# Side-chain replacements in an antibody Fv modelled against a bacterial DUF2200 domain-containing protein

The starting design is an antibody Fv that sits across helices and connecting loops of a bacterial DUF2200 domain-containing protein. Nothing here is measured in the laboratory: the structures are predictions, and each effect is judged by how a model scores the interface.

Target sequence: MNQDDKMAQLTFATVYPLYVAKLARKNRSQAELDQVIQWLTGYSPAEIAAMKINPELTLESFFDQAPQMNPNRSLITGSICGVKVQKIQDPLVQNVRYLDKLVDNLYKGKSIEKVLFK

Starting design: VH: EVQLVQSGAEVKKPGESLKISCKGSGYTSTDQRIGWVRQMPGKGLEWMGIINIVRGLTRYSPSFQGQVTISADKSITTAYLQWSSLKASDTAMYYCARFRRYSNPYELYWGQGTLVTVSS VL: DIVMTQTPLSSPVTLGQPASISCRSSQSLYESLGIYMLSWLQQRPGQPPRLLIYKASNRYSGVPDRFSGSGAGTDFTLKISRVEAEDVGVYYCMQYVQHPFTFGGGTKVEIK

A model of the two together, with the target as the first chain:
Amino acid sequence: MNQDDKMAQLTFATVYPLYVAKLARKNRSQAELDQVIQWLTGYSPAEIAAMKINPELTLESFFDQAPQMNPNRSLITGSICGVKVQKIQDPLVQNVRYLDKLVDNLYKGKSIEKVLFK
Amino acid sequence: EVQLVQSGAEVKKPGESLKISCKGSGYTSTDQRIGWVRQMPGKGLEWMGIINIVRGLTRYSPSFQGQVTISADKSITTAYLQWSSLKASDTAMYYCARFRRYSNPYELYWGQGTLVTVSS
Amino acid sequence: DIVMTQTPLSSPVTLGQPASISCRSSQSLYESLGIYMLSWLQQRPGQPPRLLIYKASNRYSGVPDRFSGSGAGTDFTLKISRVEAEDVGVYYCMQYVQHPFTFGGGTKVEIK
């Protein structure tokens, strides 16, 4: 079982606060994280609020239930954890890494407008 | 083997309540989604909505929002479809389906169906 | 909601001859990596539906190779190369790219 498969088995409630903490080290807000999640998945703010405290919602289930994965997510490129996201061949794993990459782009100082390709 | 077993056929009068069930077995994962599908007599399939059994996250098709309640009991791996007040137009075959959009291997399994007949 | 339009409504076919069923969607069913989230289902008389094709072109385990799916974007086709008596029933396309999932209106295949 590789690292990507193990990542997809984590719960959203485990991952969400790790993203918040990562972004907080660079003074990026939870509101910006929520904008990224909404853009990528089509979830509403109320849905994100419920899901981030759901201890049994896996990342697989989180993406499976997304209202509409953003078709422009294919514009997300670059490396995360030594892997180029555009080269990933499993759609679920790729969606997980798209989220990782968007969060990493915020962490590295890109404006929210540039992270969301505006 | 994955199996979805639905409750038996129902004959009801307009205005009565009803709750039908779909029990799953043979699952190797606790993270399961059950969809409900209506098929009116002589008509096609209509997606009603889907629930994650573990946490009850539910998404309804717009035409069914507020018309039915989808719920679950994770302790017995069972999903439910419920009406508070049946109408004659609710006469249909109802299927449950186990669906996982991103599963590997792909999974779409169907229950045997529950016939609901609503007449005076 | 994504509207799924199937043609023909009915496909009477001589035993052993091919059948072709079309499905059009109101918007693209593209997921990623060349993958389209389109399934084909078969419903034999008196039975629940069963999965034939997923991701537009992948045969599900145990489905005979006379069934094939093709297409991209908004236009998809199910073909039965040689119709057998057991193939009688109604065929549905189903999109699962976005919620709510939606079905085509169905195509009845029967032996004439």

Residues are numbered sequentially along each chain, not by an antibody scheme. Heavy-chain CDR-H1 and CDR-H3 meet the target helix that carries Glu60 and Asp64, while CDR-H2 reaches target Glu47, Glu56 and Gln65. Light-chain CDR-L1 lies by target Arg73 and Pro91, and CDR-L3 follows the target loop at Pro67 and Gln68. This Fv is the initial working design, against which a variant is compared.

## Round 1: heavy-chain L57P, F99Y and Y102A

Together, heavy-chain L57P, F99Y and Y102A score far below the working design and are not kept. Beforehand, Leu57 rests on target Gln65 and Phe99 grazes target Asp64. Tyr102 lies against target Phe63, Asp64, Pro91 and Leu92 and hydrogen-bonds to Asp64 and Asn95. The variant cannot be placed reliably. Losing the broad aromatic surface of Tyr102 is a plausible cause, but the three effects cannot be separated.

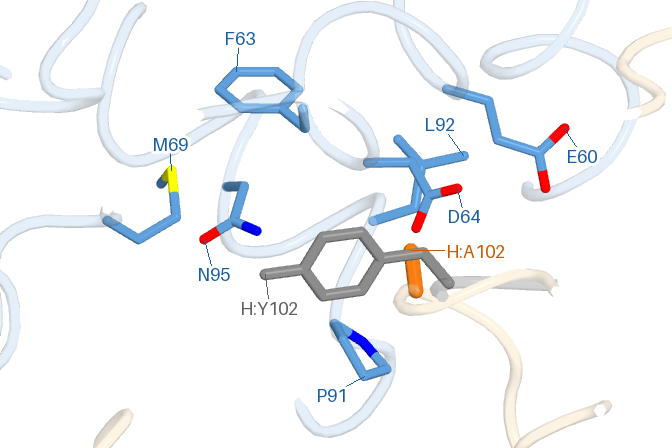
Heavy-chain Y102A is shown with target Phe63, Asp64, Pro91, Leu92 and Asn95, with the old side chain gray, the new one orange and target residues blue. The close-ups each come from a single predicted structure, whose polar contacts are dashed; a bond that most other predictions lack is treated as absent in the text.

## Round 2: heavy-chain L57E, R59H and S103Y

Heavy-chain L57E, R59H and S103Y are predicted to be severely damaging as a set and are dropped. In the working design, Leu57 touches target Gln65, Arg59 forms a salt bridge with target Glu47, and Ser103 only skims target Glu60. The variant has no dependable placement. Removing a positive charge and adding a negative one may suit this acidic surface poorly.

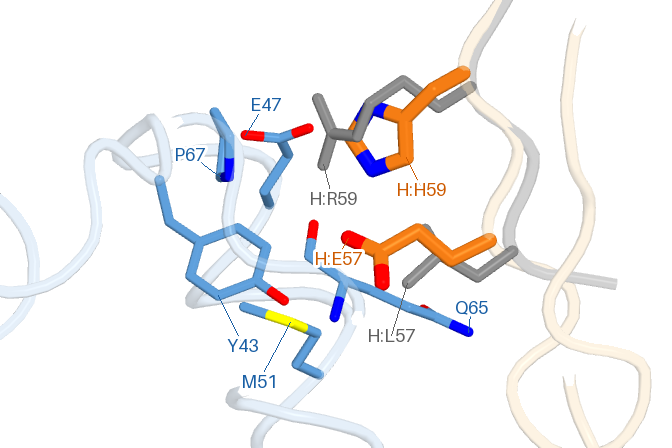
Heavy-chain R59H and L57E are overlaid on the earlier pose, near target Glu47, Met51, Gln65 and Pro67.

## Round 3: heavy-chain R101I

Heavy-chain R101I alone gives a much poorer predicted binder, so arginine stays. This CDR-H3 residue pairs with the charge of target Asp64 and hydrogen-bonds to the target backbone at Phe63, Asp64 and Ala66, where the helix ends. An isoleucine side chain offers neither charge nor hydrogen-bond donors, which probably explains why the model finds no convincing complex.

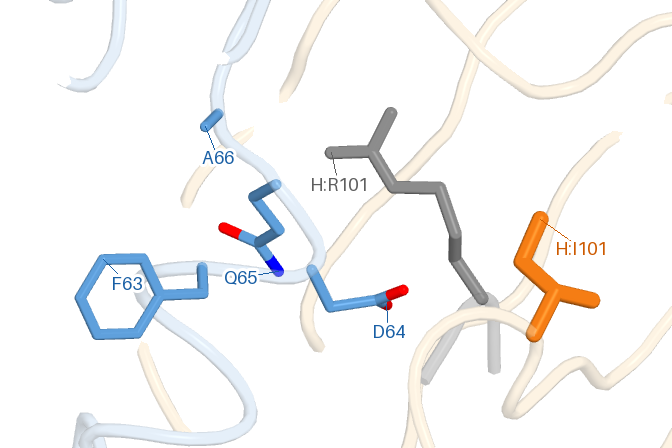
Heavy-chain R101I is superposed on the earlier pose beside target Phe63 through Ala66.

## Round 4: heavy-chain R101T, light-chain S32W and H99W

Combining heavy-chain R101T with light-chain S32W and H99W is computed to be strongly unfavorable, and none is retained. Threonine removes the arginine just described. The tryptophans replace light-chain Ser32, which brushes target Arg73, Pro91 and Gln94, and light-chain His99, which lies along target Gln65 and Pro67. The new contacts are too uncertain to read. Given round 3, the missing arginine could be enough, so little follows about the tryptophans.

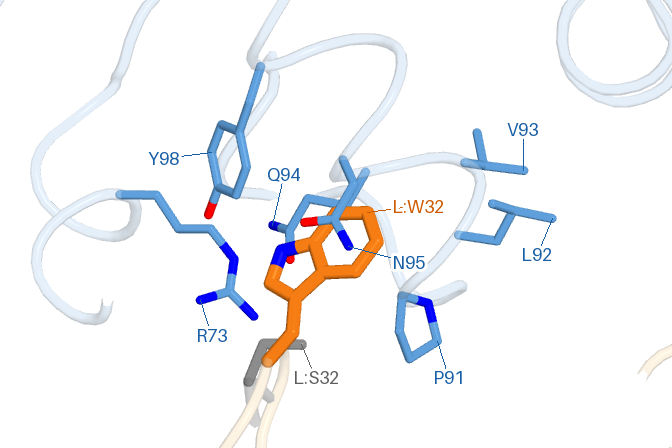
Light-chain S32W is laid onto the earlier pose among target Arg73, Pro91, Gln94 and Asn95.

## Round 5: heavy-chain R55T

Heavy-chain R55T scores far above the working design and is carried forward. Arg55, in CDR-H2, makes only glancing contact with target Asn54 and Pro55. Thr55 settles against target Asn54, Glu56 and Leu57, and its backbone hydrogen-bonds to Asn54. Heavy-chain Leu57 also gains contact with the target's own Leu57. A compact, branched side chain appears to fit this loop more closely than a long, charged one.

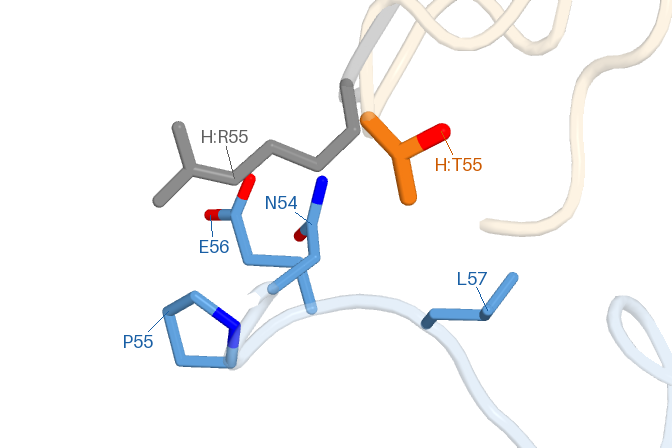
Heavy-chain R55T is shown with target Asn54, Pro55, Glu56 and Leu57.

## Round 6: light-chain I35Y

Light-chain I35Y is predicted to be tolerated, with no clear gain, and isoleucine remains. Ile35 in CDR-L1 now hardly reaches target Pro91, and tyrosine finds no lasting partner. Heavy-chain Tyr102 meanwhile exchanges target Pro91 for Met69. The level result is consistent with a position on the rim of the interface.

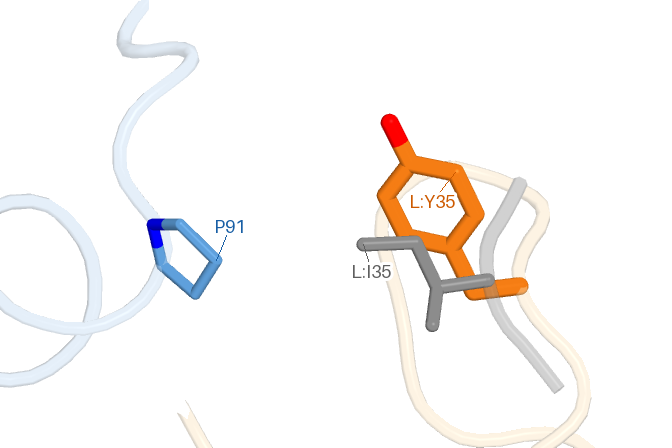
Light-chain I35Y appears next to target Pro91.

## Round 7: heavy-chain L57F, light-chain S32Q and H99V

The variant with heavy-chain L57F and light-chain S32Q and H99V scores below the working design and is set aside. Heavy-chain position 57 moves from target Met51 and Leu57 to Ala50 and Met51. Light-chain Gln32 hydrogen-bonds to target Arg73, Gln94, Asn95 and the Pro91 backbone, while light-chain Val99 keeps the backbone pairing with target Pro67. However, heavy-chain Arg33 loses its bonds to target Glu60 and Ser61, and heavy-chain Asn52 releases target Gln65. These losses may outweigh the gains, though no single replacement can be blamed.

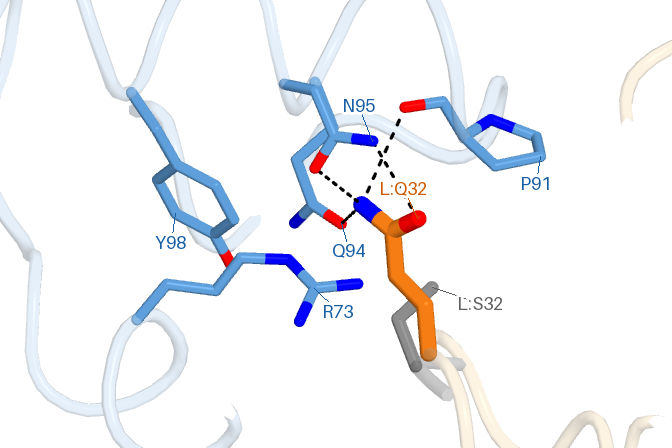
Light-chain S32Q is drawn with target Arg73, Pro91, Gln94, Asn95 and Tyr98.

## Round 8: heavy-chain D31M, T55K and Y102I

Heavy-chain D31M, T55K and Y102I yield a far poorer predicted binder, leaving the working design unchanged. They replace Asp31, which hydrogen-bonds to target Ser61 despite lying near the like-charged Glu60, Thr55 on the target's Asn54 loop, and Tyr102 against target Phe63, Asp64 and Pro91. No trustworthy pose emerges. A long side chain at 55 and the lost ring at 102 are both candidate causes.

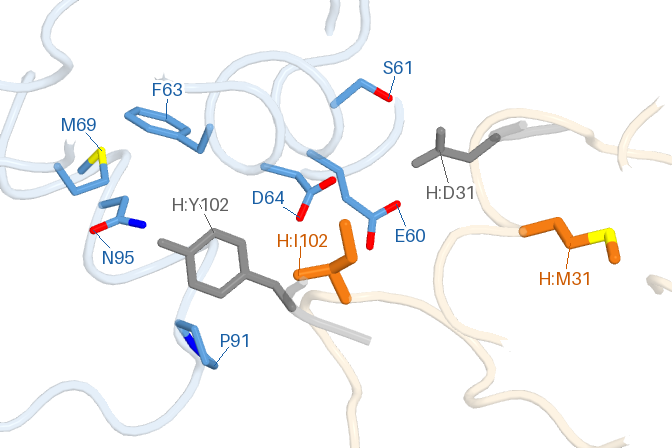
Heavy-chain Y102I and D31M are shown with target Glu60, Ser61, Phe63, Asp64 and Pro91.

## Round 9: heavy-chain R33N, light-chain S32N and Q98I

Heavy-chain R33N with light-chain S32N and Q98I is predicted to be advantageous, and all three enter the working design. Heavy-chain Asn33 gives up arginine's salt bridges to target Glu60 and Asp64 and keeps only faint contact, but neighboring heavy-chain Gln32 now hydrogen-bonds to target Ser61 and the Glu56 backbone. Light-chain Asn32 bonds to target Gln94 and Tyr98, which serine does not. Light-chain Ile98 still leans on target Gln68, without glutamine's hydrogen bond. The new polar contacts may more than repay those lost, but the gain belongs to the set.

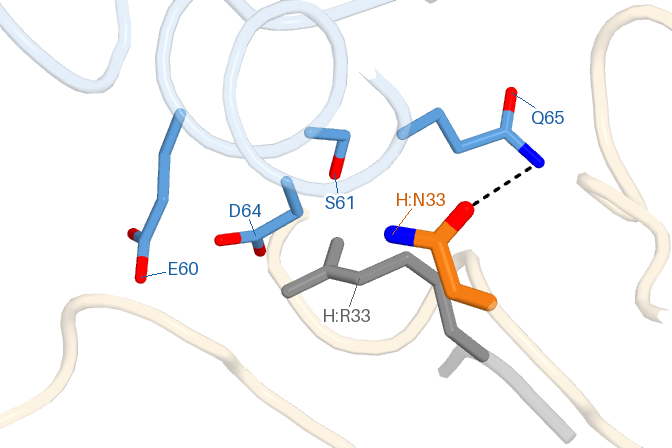
Heavy-chain R33N is pictured with target Glu60, Ser61, Asp64 and Gln65.

## Round 10: heavy-chain L57T

On its own, heavy-chain L57T is computed to be highly unfavorable, and leucine is retained. In the working design it covers target Ala50 and Met51, a nonpolar patch on a helix, whereas threonine merely grazes target Gln65. Heavy-chain Gln32 also lets go of target Ser61. Threonine is probably too short and polar to cover the patch.

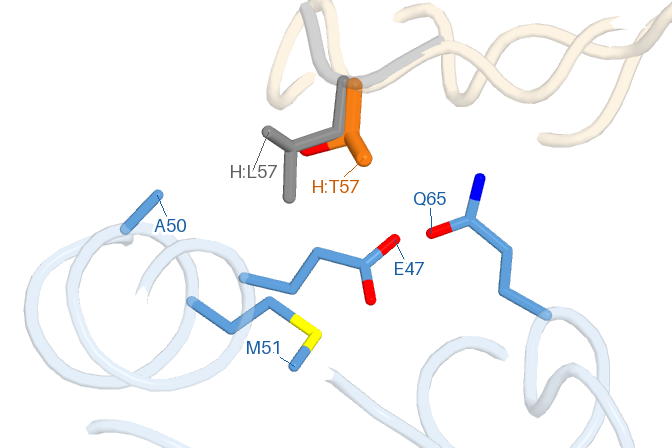
Heavy-chain L57T is shown near target Glu47, Ala50, Met51 and Gln65.

## Round 11: heavy-chain R59G

Heavy-chain R59G scores far below the working design and is discarded. Arg59 in CDR-H2 forms a salt bridge with target Glu47 and rests on Pro67. With glycine the pose shifts, leaving this position loosely near target Leu75 and Phe117, and heavy-chain Gln32 loses target Glu56 and Ser61. The arginine seems to help orient the Fv.

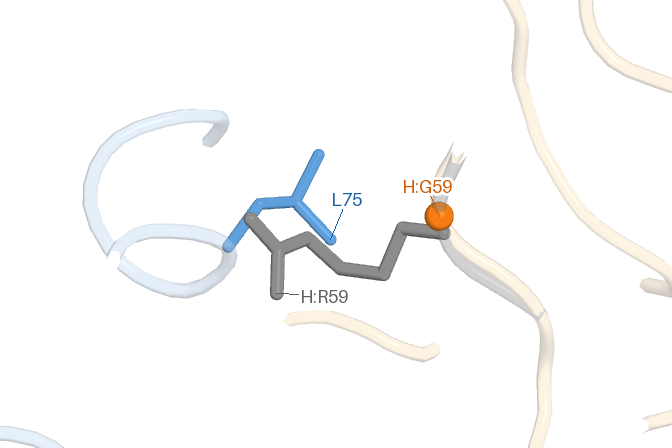
Heavy-chain R59G is drawn near target Leu75, with the old binder laid onto the new pose.

## Round 12: heavy-chain I50N

Heavy-chain I50N makes a better predicted binder, which becomes the working design. Ile50 in CDR-H2 presses on target Gln65, whereas asparagine scarcely meets it. Light-chain Asn32 loses its bond to target Tyr98, and light-chain Leu33 leaves target Pro91. These contacts do not explain the improvement.

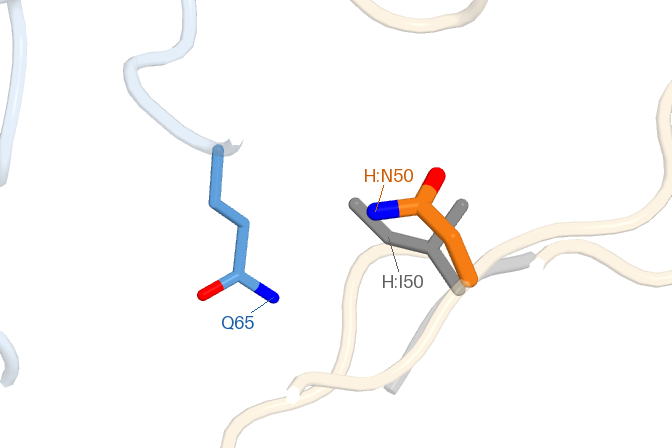
Heavy-chain I50N appears beside target Gln65.

## Round 13: light-chain E31D

Light-chain E31D scores about level with the working design, which keeps glutamate. Either acid forms a salt bridge and a backbone hydrogen bond with target Arg73. Other contacts rearrange, as light-chain Ile35 leaves target Pro91 and heavy-chain Asn104 meets it. The charge pair apparently accommodates both side-chain lengths.

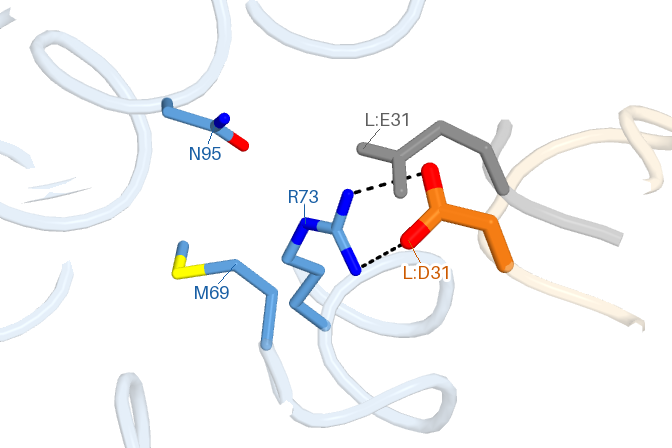
Light-chain E31D is shown with target Met69, Arg73 and Asn95.

## Round 14: heavy-chain T55S

Heavy-chain T55S is predicted to be very damaging, so threonine stays. Thr55 lies against target Asn54 and Leu57; serine instead touches target Glu56 and Leu57 and makes a backbone hydrogen bond to Asn54. Elsewhere, heavy-chain Val54 and Arg101 lose bonds to target Asn54 and Phe63, respectively, and heavy-chain Asp31 approaches the like charge of target Glu60. Threonine's extra methyl group may hold the loop in a shape that benefits the wider interface.

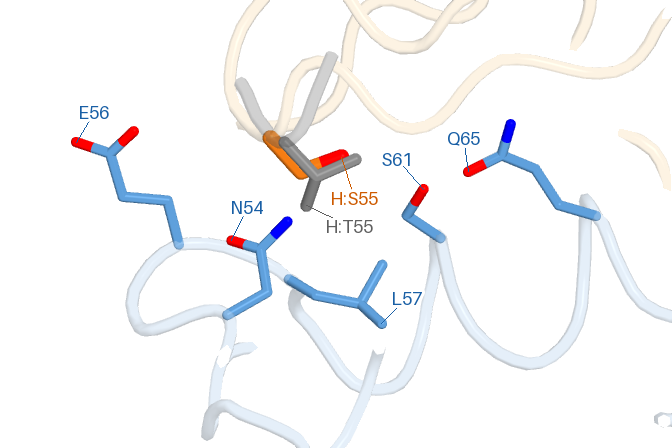
Heavy-chain T55S is shown with target Asn54, Glu56 and Leu57, the old binder superposed on the new pose.

## Round 15: light-chain L33Y

Light-chain L33Y is computed to be roughly neutral and is not adopted. Leucine and tyrosine both rest against target Gln89. This edge of CDR-L1 seems to have room for a ring without gaining from it.

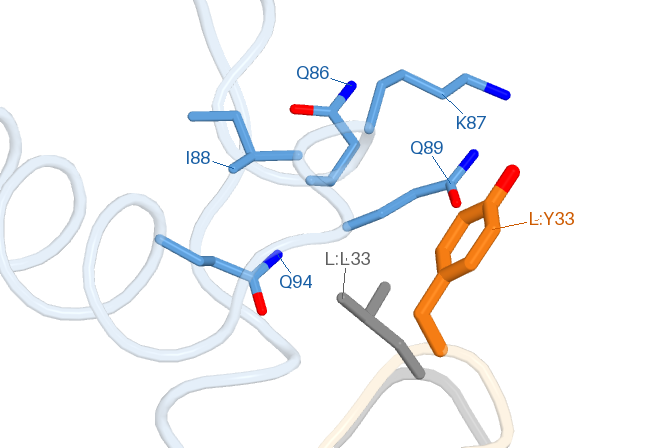
Light-chain L33Y is pictured with target Gln86 through Gln89 and Gln94.

## Round 16: heavy-chain N33W

With heavy-chain N33W the Fv is a poorer predicted binder, and asparagine is kept. Asn33 in CDR-H1 by now hydrogen-bonds to target Ser61, while tryptophan lies over target Asp64 and Gln65. Heavy-chain Asn50 gains a bond to target Gln65, but heavy-chain Leu57 and Tyr102 lose their backbone hydrogen bonds to target Gln65 and Asp64. The bulky indole may hold the neighboring loops off the helix.

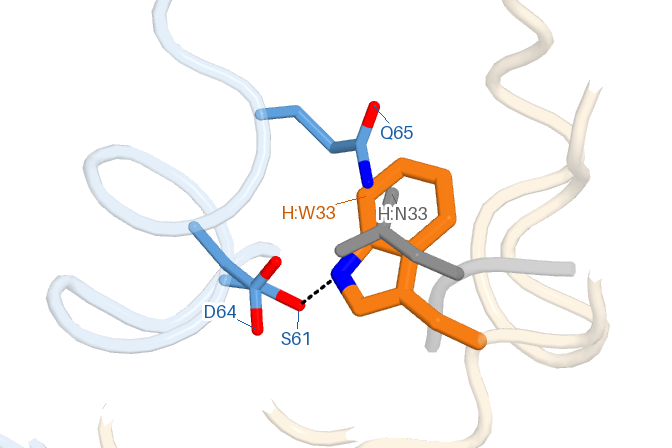
Heavy-chain N33W is drawn with target Ser61, Asp64 and Gln65.

## Round 17: heavy-chain R59G

Repeated with heavy-chain Asn50 present, heavy-chain R59G again scores far below the working design and is not kept. Arginine's contacts with target Glu47 and Pro67 vanish, and glycine makes no persistent contact. Heavy-chain Leu57 also parts from target Glu47. The same result in two backgrounds supports an anchoring role for the arginine.

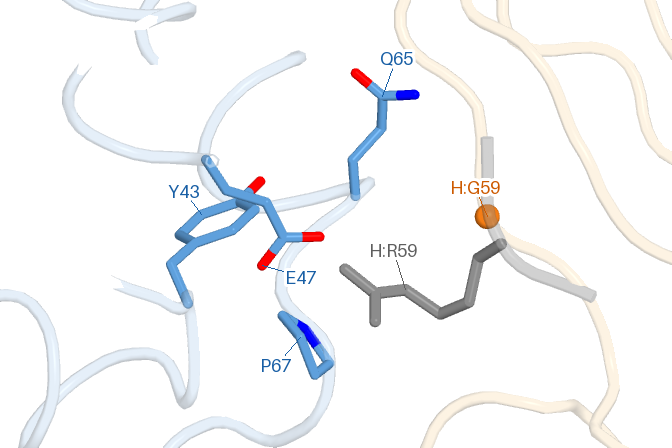
Heavy-chain R59G is shown with target Tyr43, Glu47, Gln65 and Pro67.

## The design with heavy-chain R33N, I50N and R55T and light-chain S32N and Q98I

The best of the series is the variant from round 12, which carries these five replacements. It scores far above the starting design, and its interface is predicted with confidence.

Final design: VH: EVQLVQSGAEVKKPGESLKISCKGSGYTSTDQNIGWVRQMPGKGLEWMGNINIVTGLTRYSPSFQGQVTISADKSITTAYLQWSSLKASDTAMYYCARFRRYSNPYELYWGQGTLVTVSS VL: DIVMTQTPLSSPVTLGQPASISCRSSQSLYENLGIYMLSWLQQRPGQPPRLLIYKASNRYSGVPDRFSGSGAGTDFTLKISRVEAEDVGVYYCMQYVIHPFTFGGGTKVEIK

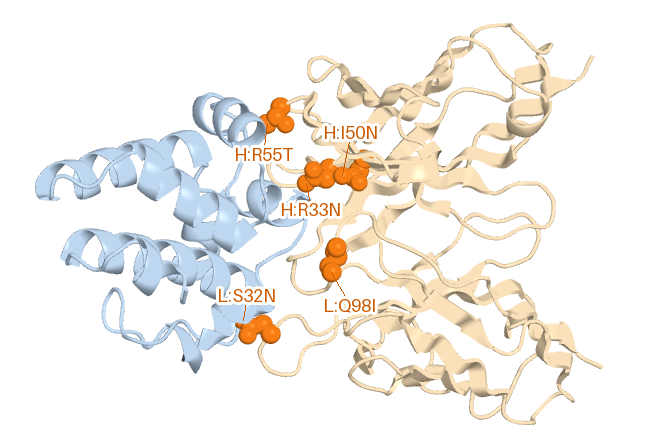
The whole final complex is shown with the target pale blue, the binder pale orange and side chains that differ from the start as orange spheres.

## What the predictions favor

The predictions favor a heavy chain that keeps Arg101 at the end of the target's Asp64 helix, Arg59 opposite target Glu47, nonpolar Leu57 over target Ala50 and Met51, and small, branched Thr55 against the target's Asn54 loop. Single replacements support each of these. Heavy-chain Tyr102 probably supplies useful aromatic packing on target Phe63 and Pro91, though it is changed only in combinations. Asparagine is preferred to isoleucine at heavy-chain 50 and to tryptophan at heavy-chain 33.

The light-chain rim looks more permissive, accepting either acid at 31 and tyrosine at 33 or 35, while light-chain Asn32 and Ile98 are supported only as part of a set. The changes to avoid in the heavy chain are removing either anchoring arginine, placing arginine or serine at 55, shortening Leu57 to threonine, and crowding position 33 with a large ring.